A surface that mixes loop backbone, small hydrophobic patches and charges of both signs asks a binder to satisfy several kinds of chemistry at once. Such a site occurs on a DUF1330 domain-containing protein from Alphaproteobacteria, here the target of a nanobody. All structures and binding outcomes below are predictions, with no measurements behind them.

Target sequence: MAKGYWIGRVDVSDPEGYKEYVAANAAVFRKYGARFLVRGGAFESPEGQSRSRNVVLEFADYATALACYHSPEYQAAKALRDGRSEADMLIIEGYDGPQPG

Starting nanobody: ELQLVESGGGLVQAGGSLTVSCAASGFTFKYRAVGWSRQAPGKERELVAMIITRGYIKYADTVEGRFTISRDNAKNTLYLQMNSLKPEDTAMYYCVAKLGDILDDDPDRHTYWGQGTQVTVSG

Predicted complex (target, then binder):
């Protein structure tokens, strides 16, 4: 069964204030079984545009990833990052087919 | 290999101006929080100026209005223009790059420092 993912690229302009959003999202992510695979790690961006903080969350499946984002609980948490960041968020189904080679 | 190399320090009279530079390599410069800290003899390091993200800059209260931080992404170079210098601005000035999570509670984790450039303000 393919997993579900959030891929987030974020410029955090107010890191201290943004922590209110981070605190609020923890319970929501626990409820929906989200697991951070990437959380603000070091990166290189050799091509195209990027943002300064990148995250990847993994969910049991695509439907769960969508349900988390559209939940009233997540939307309330998301409002706390208004004016404190600019984000590009993508919710996407994972690939569990054959790998190259 | 990650490198931060400061230059431009020196002796300057009180009321004078000086620009220090930091040449950066080994990471994607334009997306990282970069800035300047300083350490005077017998004192702890203090933040002077930081470019947190595009369009957002933080200055220490003691330098705001006198110092200007900027960067040239084409040259991977960070600058600090220091005007109206005072004897208390005398310090070793360090280029700082934060390559880890900006939200990390450990301020030193994945934080990289240059060797420093000495600024001495006399008079």
């Amino acid at each position: 069964m393919a997993k579900g993912y959030w891929i987030g690229r974020v410029d955090v302009s107010d890191p201290e204030g943004y922590k209110e959003y981070v605190a609020a999202n923890a319970a929501v992510f626990r409820k929906y079984g989200a697991r951070f695979l990437v959380r603000g790690g070091a990166f290189e961006s050799p091509e195209g545009q990027s943002r300064s903080r990148n995250v990847v969350l993994e969910f049991a499946d695509y439907a769960t990833a969508l349900a988390c984002y559209h939940s009233p609980e997540y939307q309330a948490a998301k409002a706390l990052r208004d004016g404190r960041s600019e984000a590009d968020m993508l919710i996407i189904e994972g690939y569990d087919g054959p790998q190259p080679g | 290999e990650l490198q931060l190399v400061e230059s431009g320090g020196g002796l300057v009279q009180a009321g004078g101006s000086l620009t220090v530079s930091c040449a950066a390599s080994g990471f994607t410069f334009k997306y990282r929080a970069v800035g300047w800290s300083r350490q005077a003899p017998g004192k702890e390091r203090e933040l002077v100026a930081m470019i947190i993200t595009r369009g957002y800059i933080k200055y220490a209260d003691t330098v705001e209005g006198r110092f200007t931080i900027s960067r040239d992404n084409a040259k991977n170079t960070l600058y600090l223009q220091m005007n109206s210098l005072k004897p208390e601005d005398t310090a070793m000035y360090y280029c700082v790059a934060k390559l880890g999570d900006i939200l990390d509670d450990d301020p030193d984790r994945h934080t990289y420092w240059g060797q420093g450039t000495q600024v001495t303000v006399s008079g």

Numbering runs sequentially along each chain, not by an antibody scheme. Initially, the binder's CDR1 loop lies against target Phe43, CDR2 near Asp11 and Ser13, and CDR3 across Pro15, Tyr18, Gly40 and Arg53. Each design is made from, and compared with, the best so far, called the parent.

The L99F and D101Y double variant is predicted to bind far less tightly than the parent. Binder Asp101 has a salt bridge to target Arg53, which tyrosine cannot reproduce, while binder Leu99 only grazes target Ala42. The variant cannot be placed reliably, and neither mutation can be blamed alone.

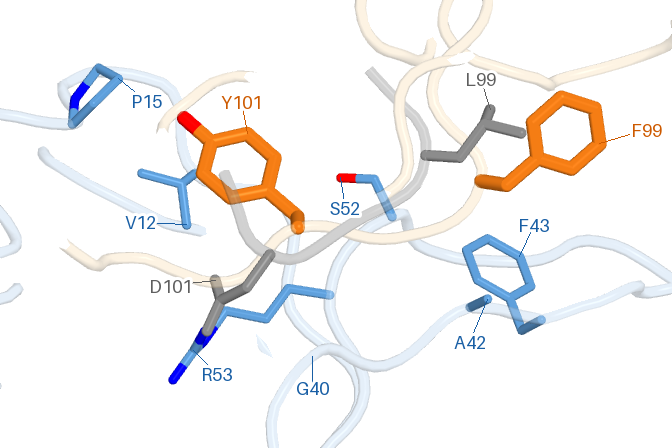
L99F and D101Y near target Gly40, Ala42 and Arg53, with old side chains gray, new ones orange and target residues blue. Dashes in these pictures mark polar contacts in a single prediction; the text follows the consensus of the predictions, so the two can differ.

With I52Y, computed affinity is neither gained nor lost. Tyrosine rests against target Pro15 as isoleucine does, and contacts elsewhere are traded with no evident net benefit.

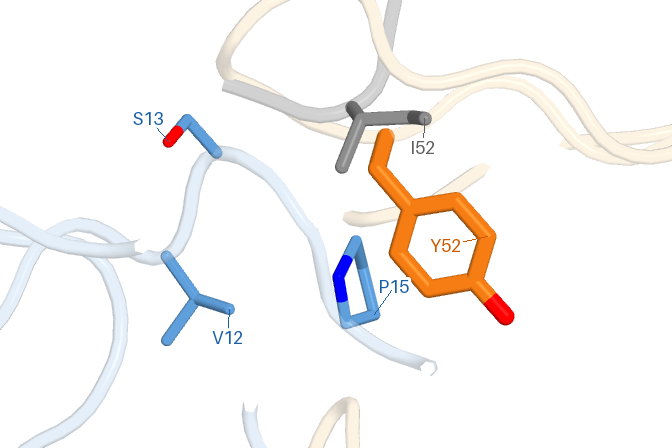
I52Y beside target Val12, Ser13 and Pro15.

According to the model, I102D likely has little effect on binding. Aspartate gives up the hydrophobic contact with target Pro15. New interactions may compensate, including a salt bridge from binder Arg32 to target Glu44.

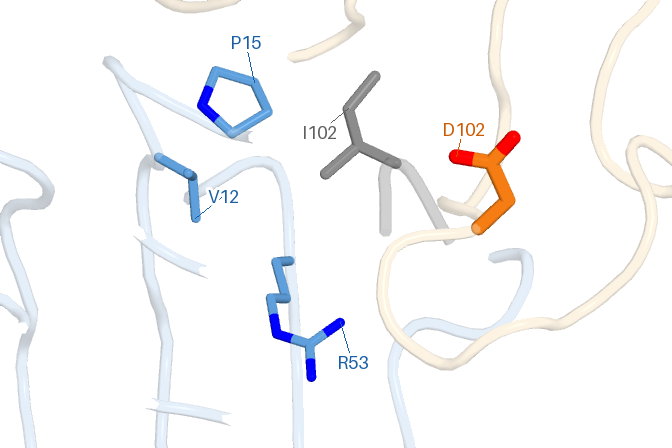
I102D near target Val12, Pro15 and Arg53.

T53S with G55S gives a design predicted to be on par with the parent. Binder Ser53 touches target Asp11 but lacks threonine's hydrogen bond to it, suggesting that this bond is dispensable. Position 55 makes no lasting contact as either residue.

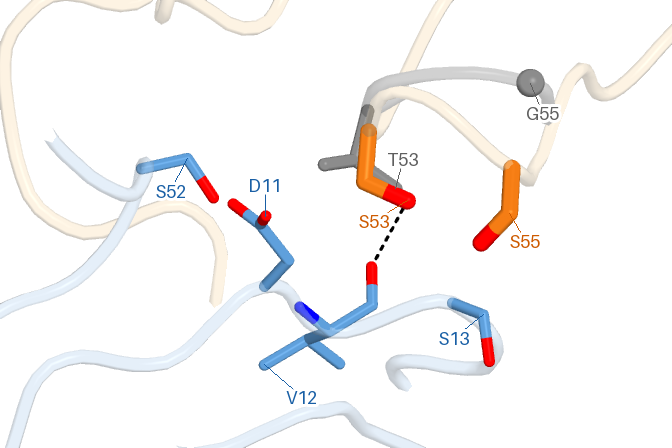
T53S and G55S with target Asp11, Ser13 and Ser52.

R32N with D105F is predicted to leave binding essentially unchanged. Binder position 32 loses its packing against target Phe43, and position 105 its salt bridge to target Lys19. Binder Leu103 now meets that lysine, perhaps offsetting the losses.

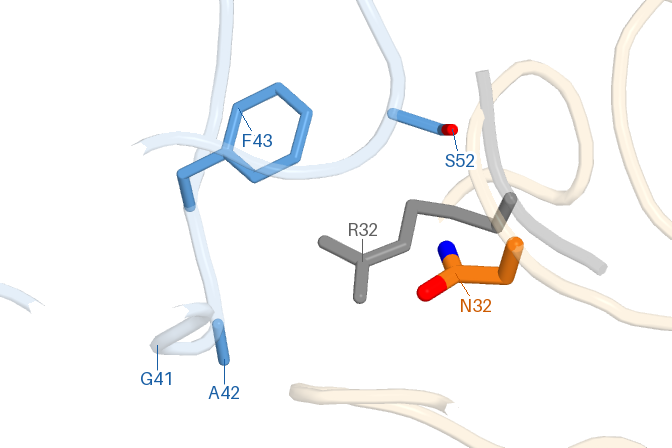
R32N near target Ala42 and Phe43.

L99F and L103W, placed together in the parent, shift modelled binding unfavorably. Binder Leu103 fits among target Pro15, Tyr18 and Arg53, where tryptophan may be too large. With two mutations and no dependable structure, that remains conjecture.

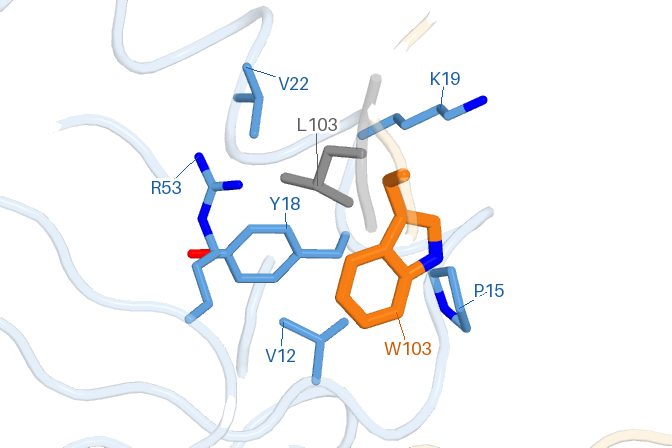
L103W among target Pro15, Tyr18 and Arg53.

The T53R variant is expected to bind less tightly. The parent's threonine hydrogen-bonds to target Asp11 and lies against Ser13. Arginine might seem a natural partner for the aspartate, but no convincing arrangement emerges, possibly for lack of room.

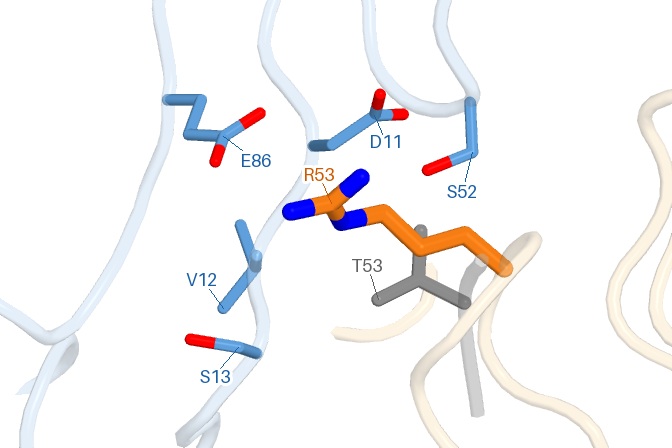
T53R near target Asp11, Ser13 and Glu86.

R54N brings no clear gain or loss in predicted affinity. The salt bridge to target Asp11 disappears, but so does a close approach to the positive target Arg51. Lost attraction and relieved repulsion may roughly cancel.

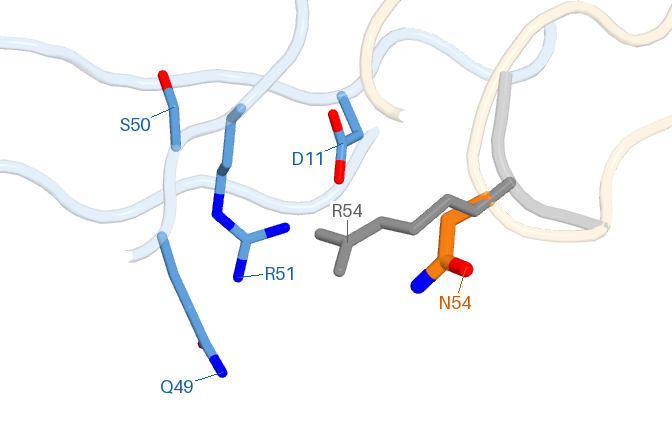
R54N near target Asp11 and Arg51.

The model indicates that R32Q with T53G likely enhances binding, and this design becomes the parent. Binder Gln32 keeps the packing against target Phe43 and adds a hydrogen bond to its backbone. Gly53 scarcely reaches the target, but neighboring Arg54 gains a backbone hydrogen bond to target Asp11 and a salt bridge to Asp88. Removing the threonine side chain may let CDR2 settle better, outweighing lost CDR1 bonds to target Ser45 and Ser50, although the two mutations cannot be credited separately.

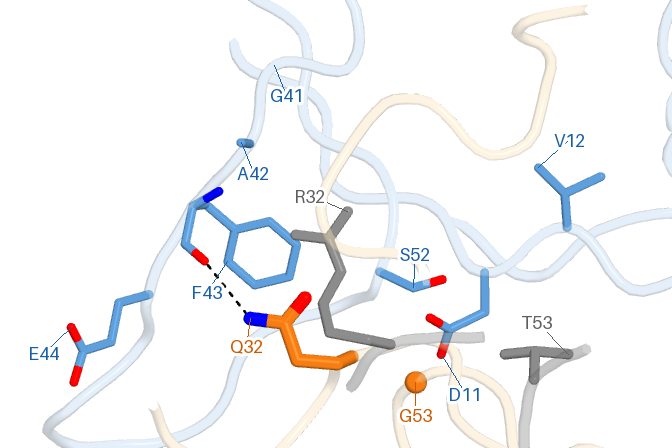
R32Q and T53G with target Asp11, Phe43 and Ser52.

K30R yields a binder computed to match the new parent. Lysine skims target Gly48, and arginine skims the stretch from Ser45 to Gly48, neither forming a firm interaction.

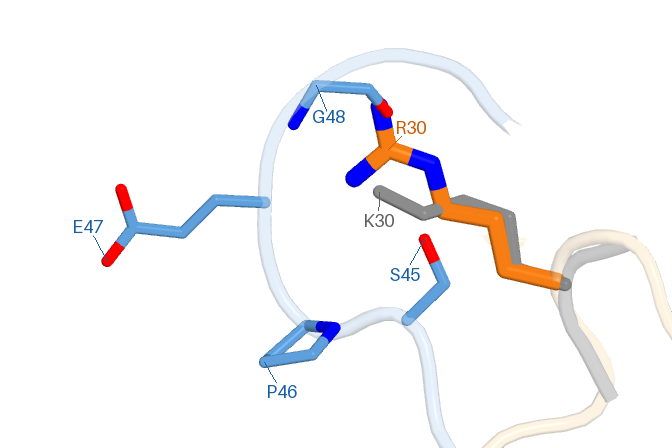
K30R alongside target Ser45 through Gly48.

I102Y is predicted to make a better binder and is carried forward. Isoleucine offers only nonpolar contact, with target Val12 and Pro15. Tyrosine lies against target Val12, Ser52 and Arg53, and hydrogen-bonds to Ser52 and the Val12 backbone. A ring tipped with a hydroxyl appears to suit this partly polar surface.

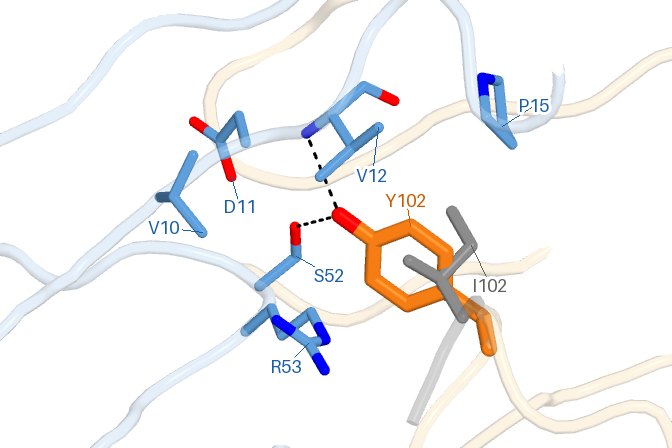
I102Y among target Val12, Ser52 and Arg53.

Introducing I52W shifts predicted binding sharply for the worse. In this parent, binder Ile52 lightly brushes target Asp11, Val12 and Ser52. The variant finds no reliable placement, suggesting that light contact need not mean space for an indole ring.

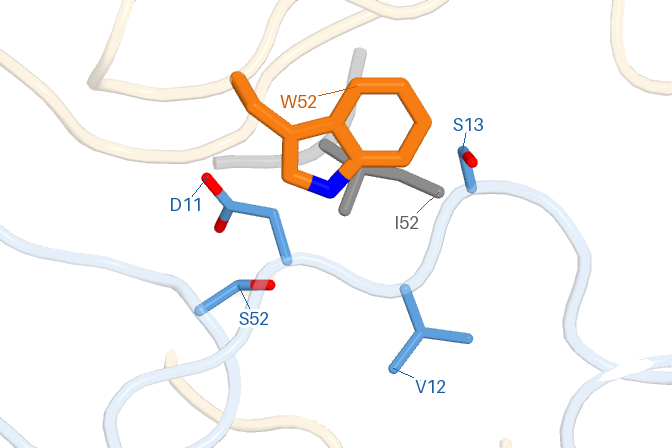
I52W near target Asp11, Val12 and Ser52.

The R54K variant is modelled as binding less tightly. Arginine bridges to target Asp88 and hydrogen-bonds to the Ser50 backbone. Lysine pairs with target Glu86 instead, the nanobody shifts, and binder Gln32 loses its hold on target Phe43. Charge alone seems insufficient here. Asparagine's earlier tolerance comes from a parent in which arginine lacks those two interactions.

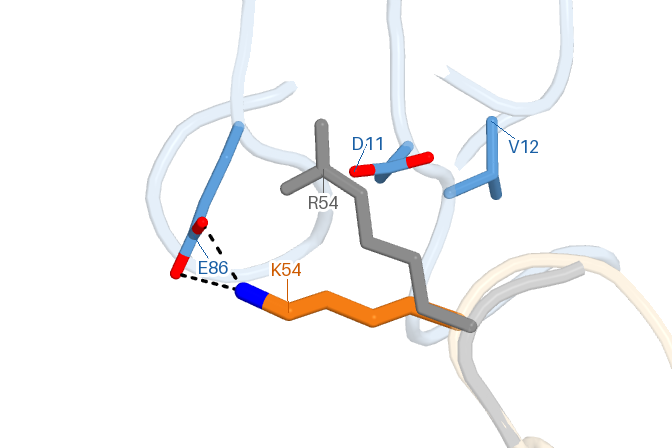
R54K near target Asp11, Val12 and Glu86, with the old binder superimposed on the new pose.

As a result of Y56S and L99G, much predicted affinity is lost. The mutations remove a ring resting on target Ser13 and a leucine bordering target Gly41 to Phe43. Glycine may also loosen CDR3, but no trustworthy structure distinguishes these possibilities.

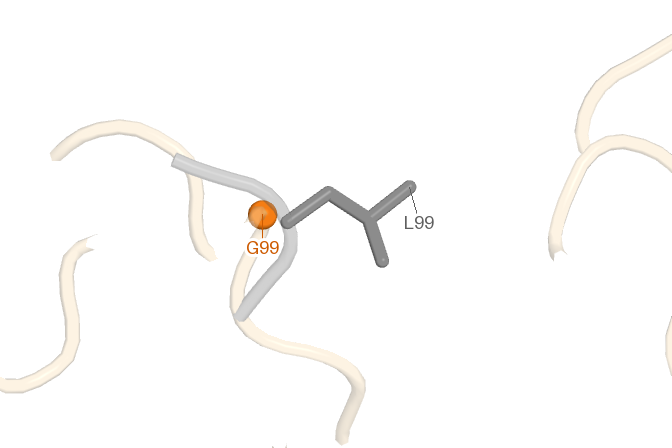
L99G, with the variant superimposed on the earlier pose and no target residue close enough to draw.

By the model's account, G53Y likely diminishes binding greatly. Tyrosine reaches target Asp11, but the nanobody moves and its Arg54 loses the bonds to target Asp11 and Asp88. Together with T53R, this suggests that the position needs a small residue.

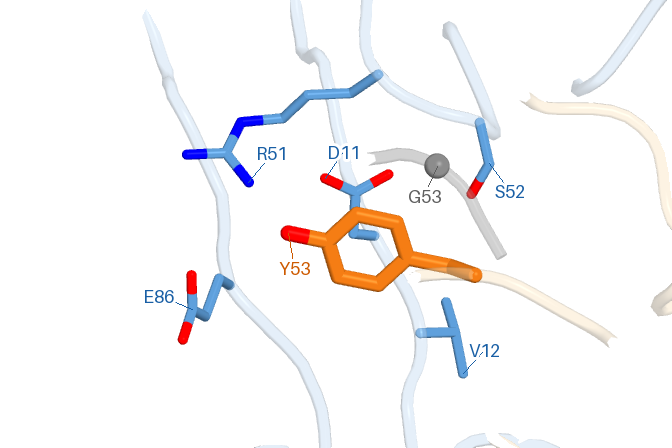
G53Y near target Asp11, Arg51 and Ser52.

L99F alone gives what is expected to be a poorer binder. Phenylalanine presses against target Ala42, which leucine only grazes, so the contacts do not explain the decline. The mutation may also have contributed to the losses in both earlier designs containing it.

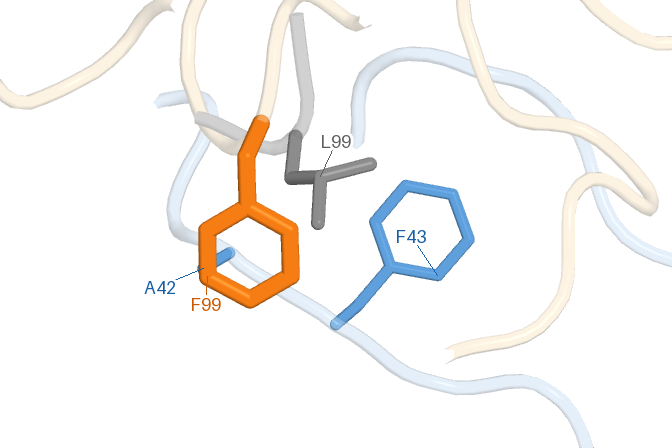
L99F beside target Ala42 and Phe43.

Relative to the parent, Y56R is predicted to weaken binding. Arginine preserves the contact with target Ser13 and adds a salt bridge to Glu86. These contacts leave the loss unexplained, although stripping water from charged groups can cost more than pairing them repays.

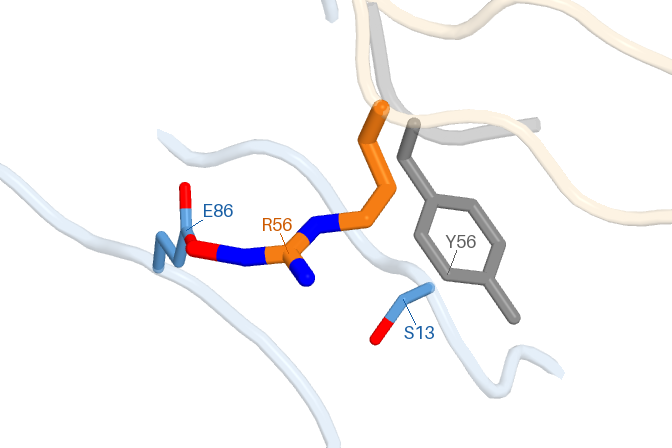
Y56R with target Ser13 and Glu86.

D101E leaves modelled binding about where it was. Glutamate retains the backbone hydrogen bond with target Gly40, while packing and a backbone hydrogen bond replace the salt bridge to target Arg53. The exchange appears roughly even.

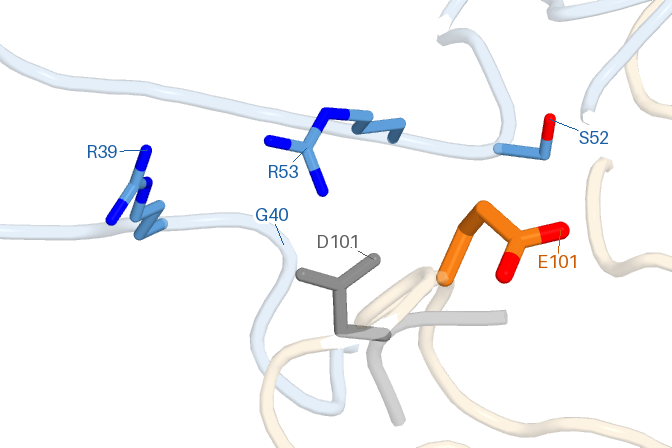
D101E near target Gly40 and Arg53.

The A33I variant is predicted to bind more tightly and is kept. Alanine makes no persistent contact, whereas isoleucine extends from CDR1 to meet target Ser52. The larger side chain plausibly fills a gap without disturbing nearby bonds.

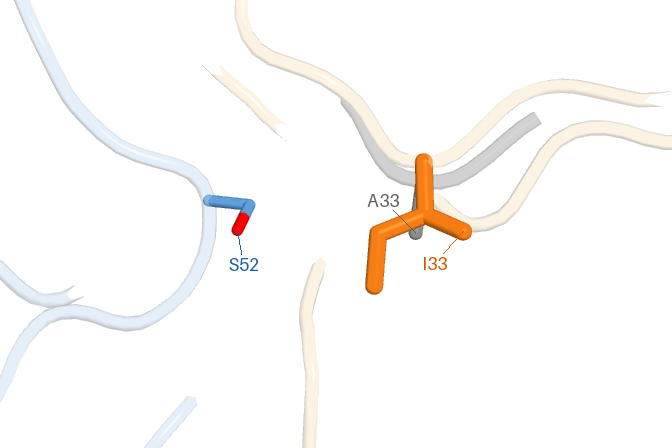
A33I beside target Ser52.

The best design overall carries R32Q, A33I, T53G and I102Y, and is predicted to bind far better than the starting nanobody, with a confidently modelled interface.

Final nanobody: ELQLVESGGGLVQAGGSLTVSCAASGFTFKYQIVGWSRQAPGKERELVAMIIGRGYIKYADTVEGRFTISRDNAKNTLYLQMNSLKPEDTAMYYCVAKLGDYLDDDPDRHTYWGQGTQVTVSG

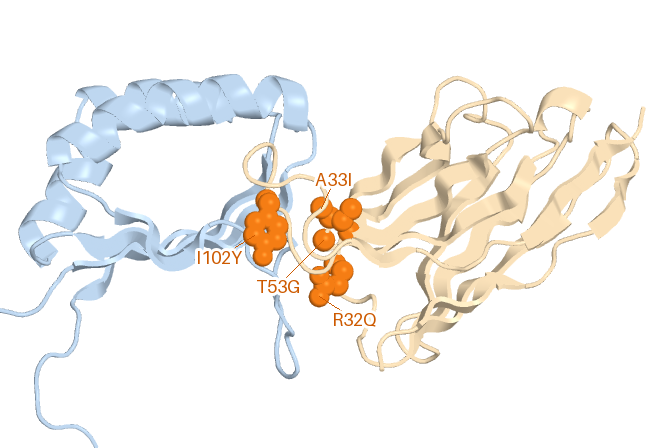
The final complex, with the target pale blue, the binder pale orange and side chains that differ from the start as orange spheres.

The predictions favor a binder that combines close packing with hydrogen bonds to the target's backbone. In CDR1, that means aromatic Tyr31 against target Phe43, Gln49 and Ser50, the amide of Gln32 at target Phe43, and aliphatic Ile33 against target Ser52. In CDR2, they favor a very small residue at 53, arginine at 54 to reach target Asp88, and tyrosine at 56 over target Ser13.

In CDR3, leucine at 99 and either acidic residue at 101 suit backbone pairing with target Phe43 and Gly40, respectively. Tyrosine is preferred at 102, though its partners are less certain: in the final model it lies on target Gly40 and Gly41 and bonds to the Ala42 backbone. Binder Leu103 covers target Tyr18 and Arg53, while binder Asp104 and Asp105 pair with target Lys19 and Arg39.

The predictions disfavor bulk at binder position 53, tryptophan at 52, phenylalanine at 99, lysine at 54 and arginine at 56. On this surface, an extra contact or salt bridge does not by itself improve predicted binding.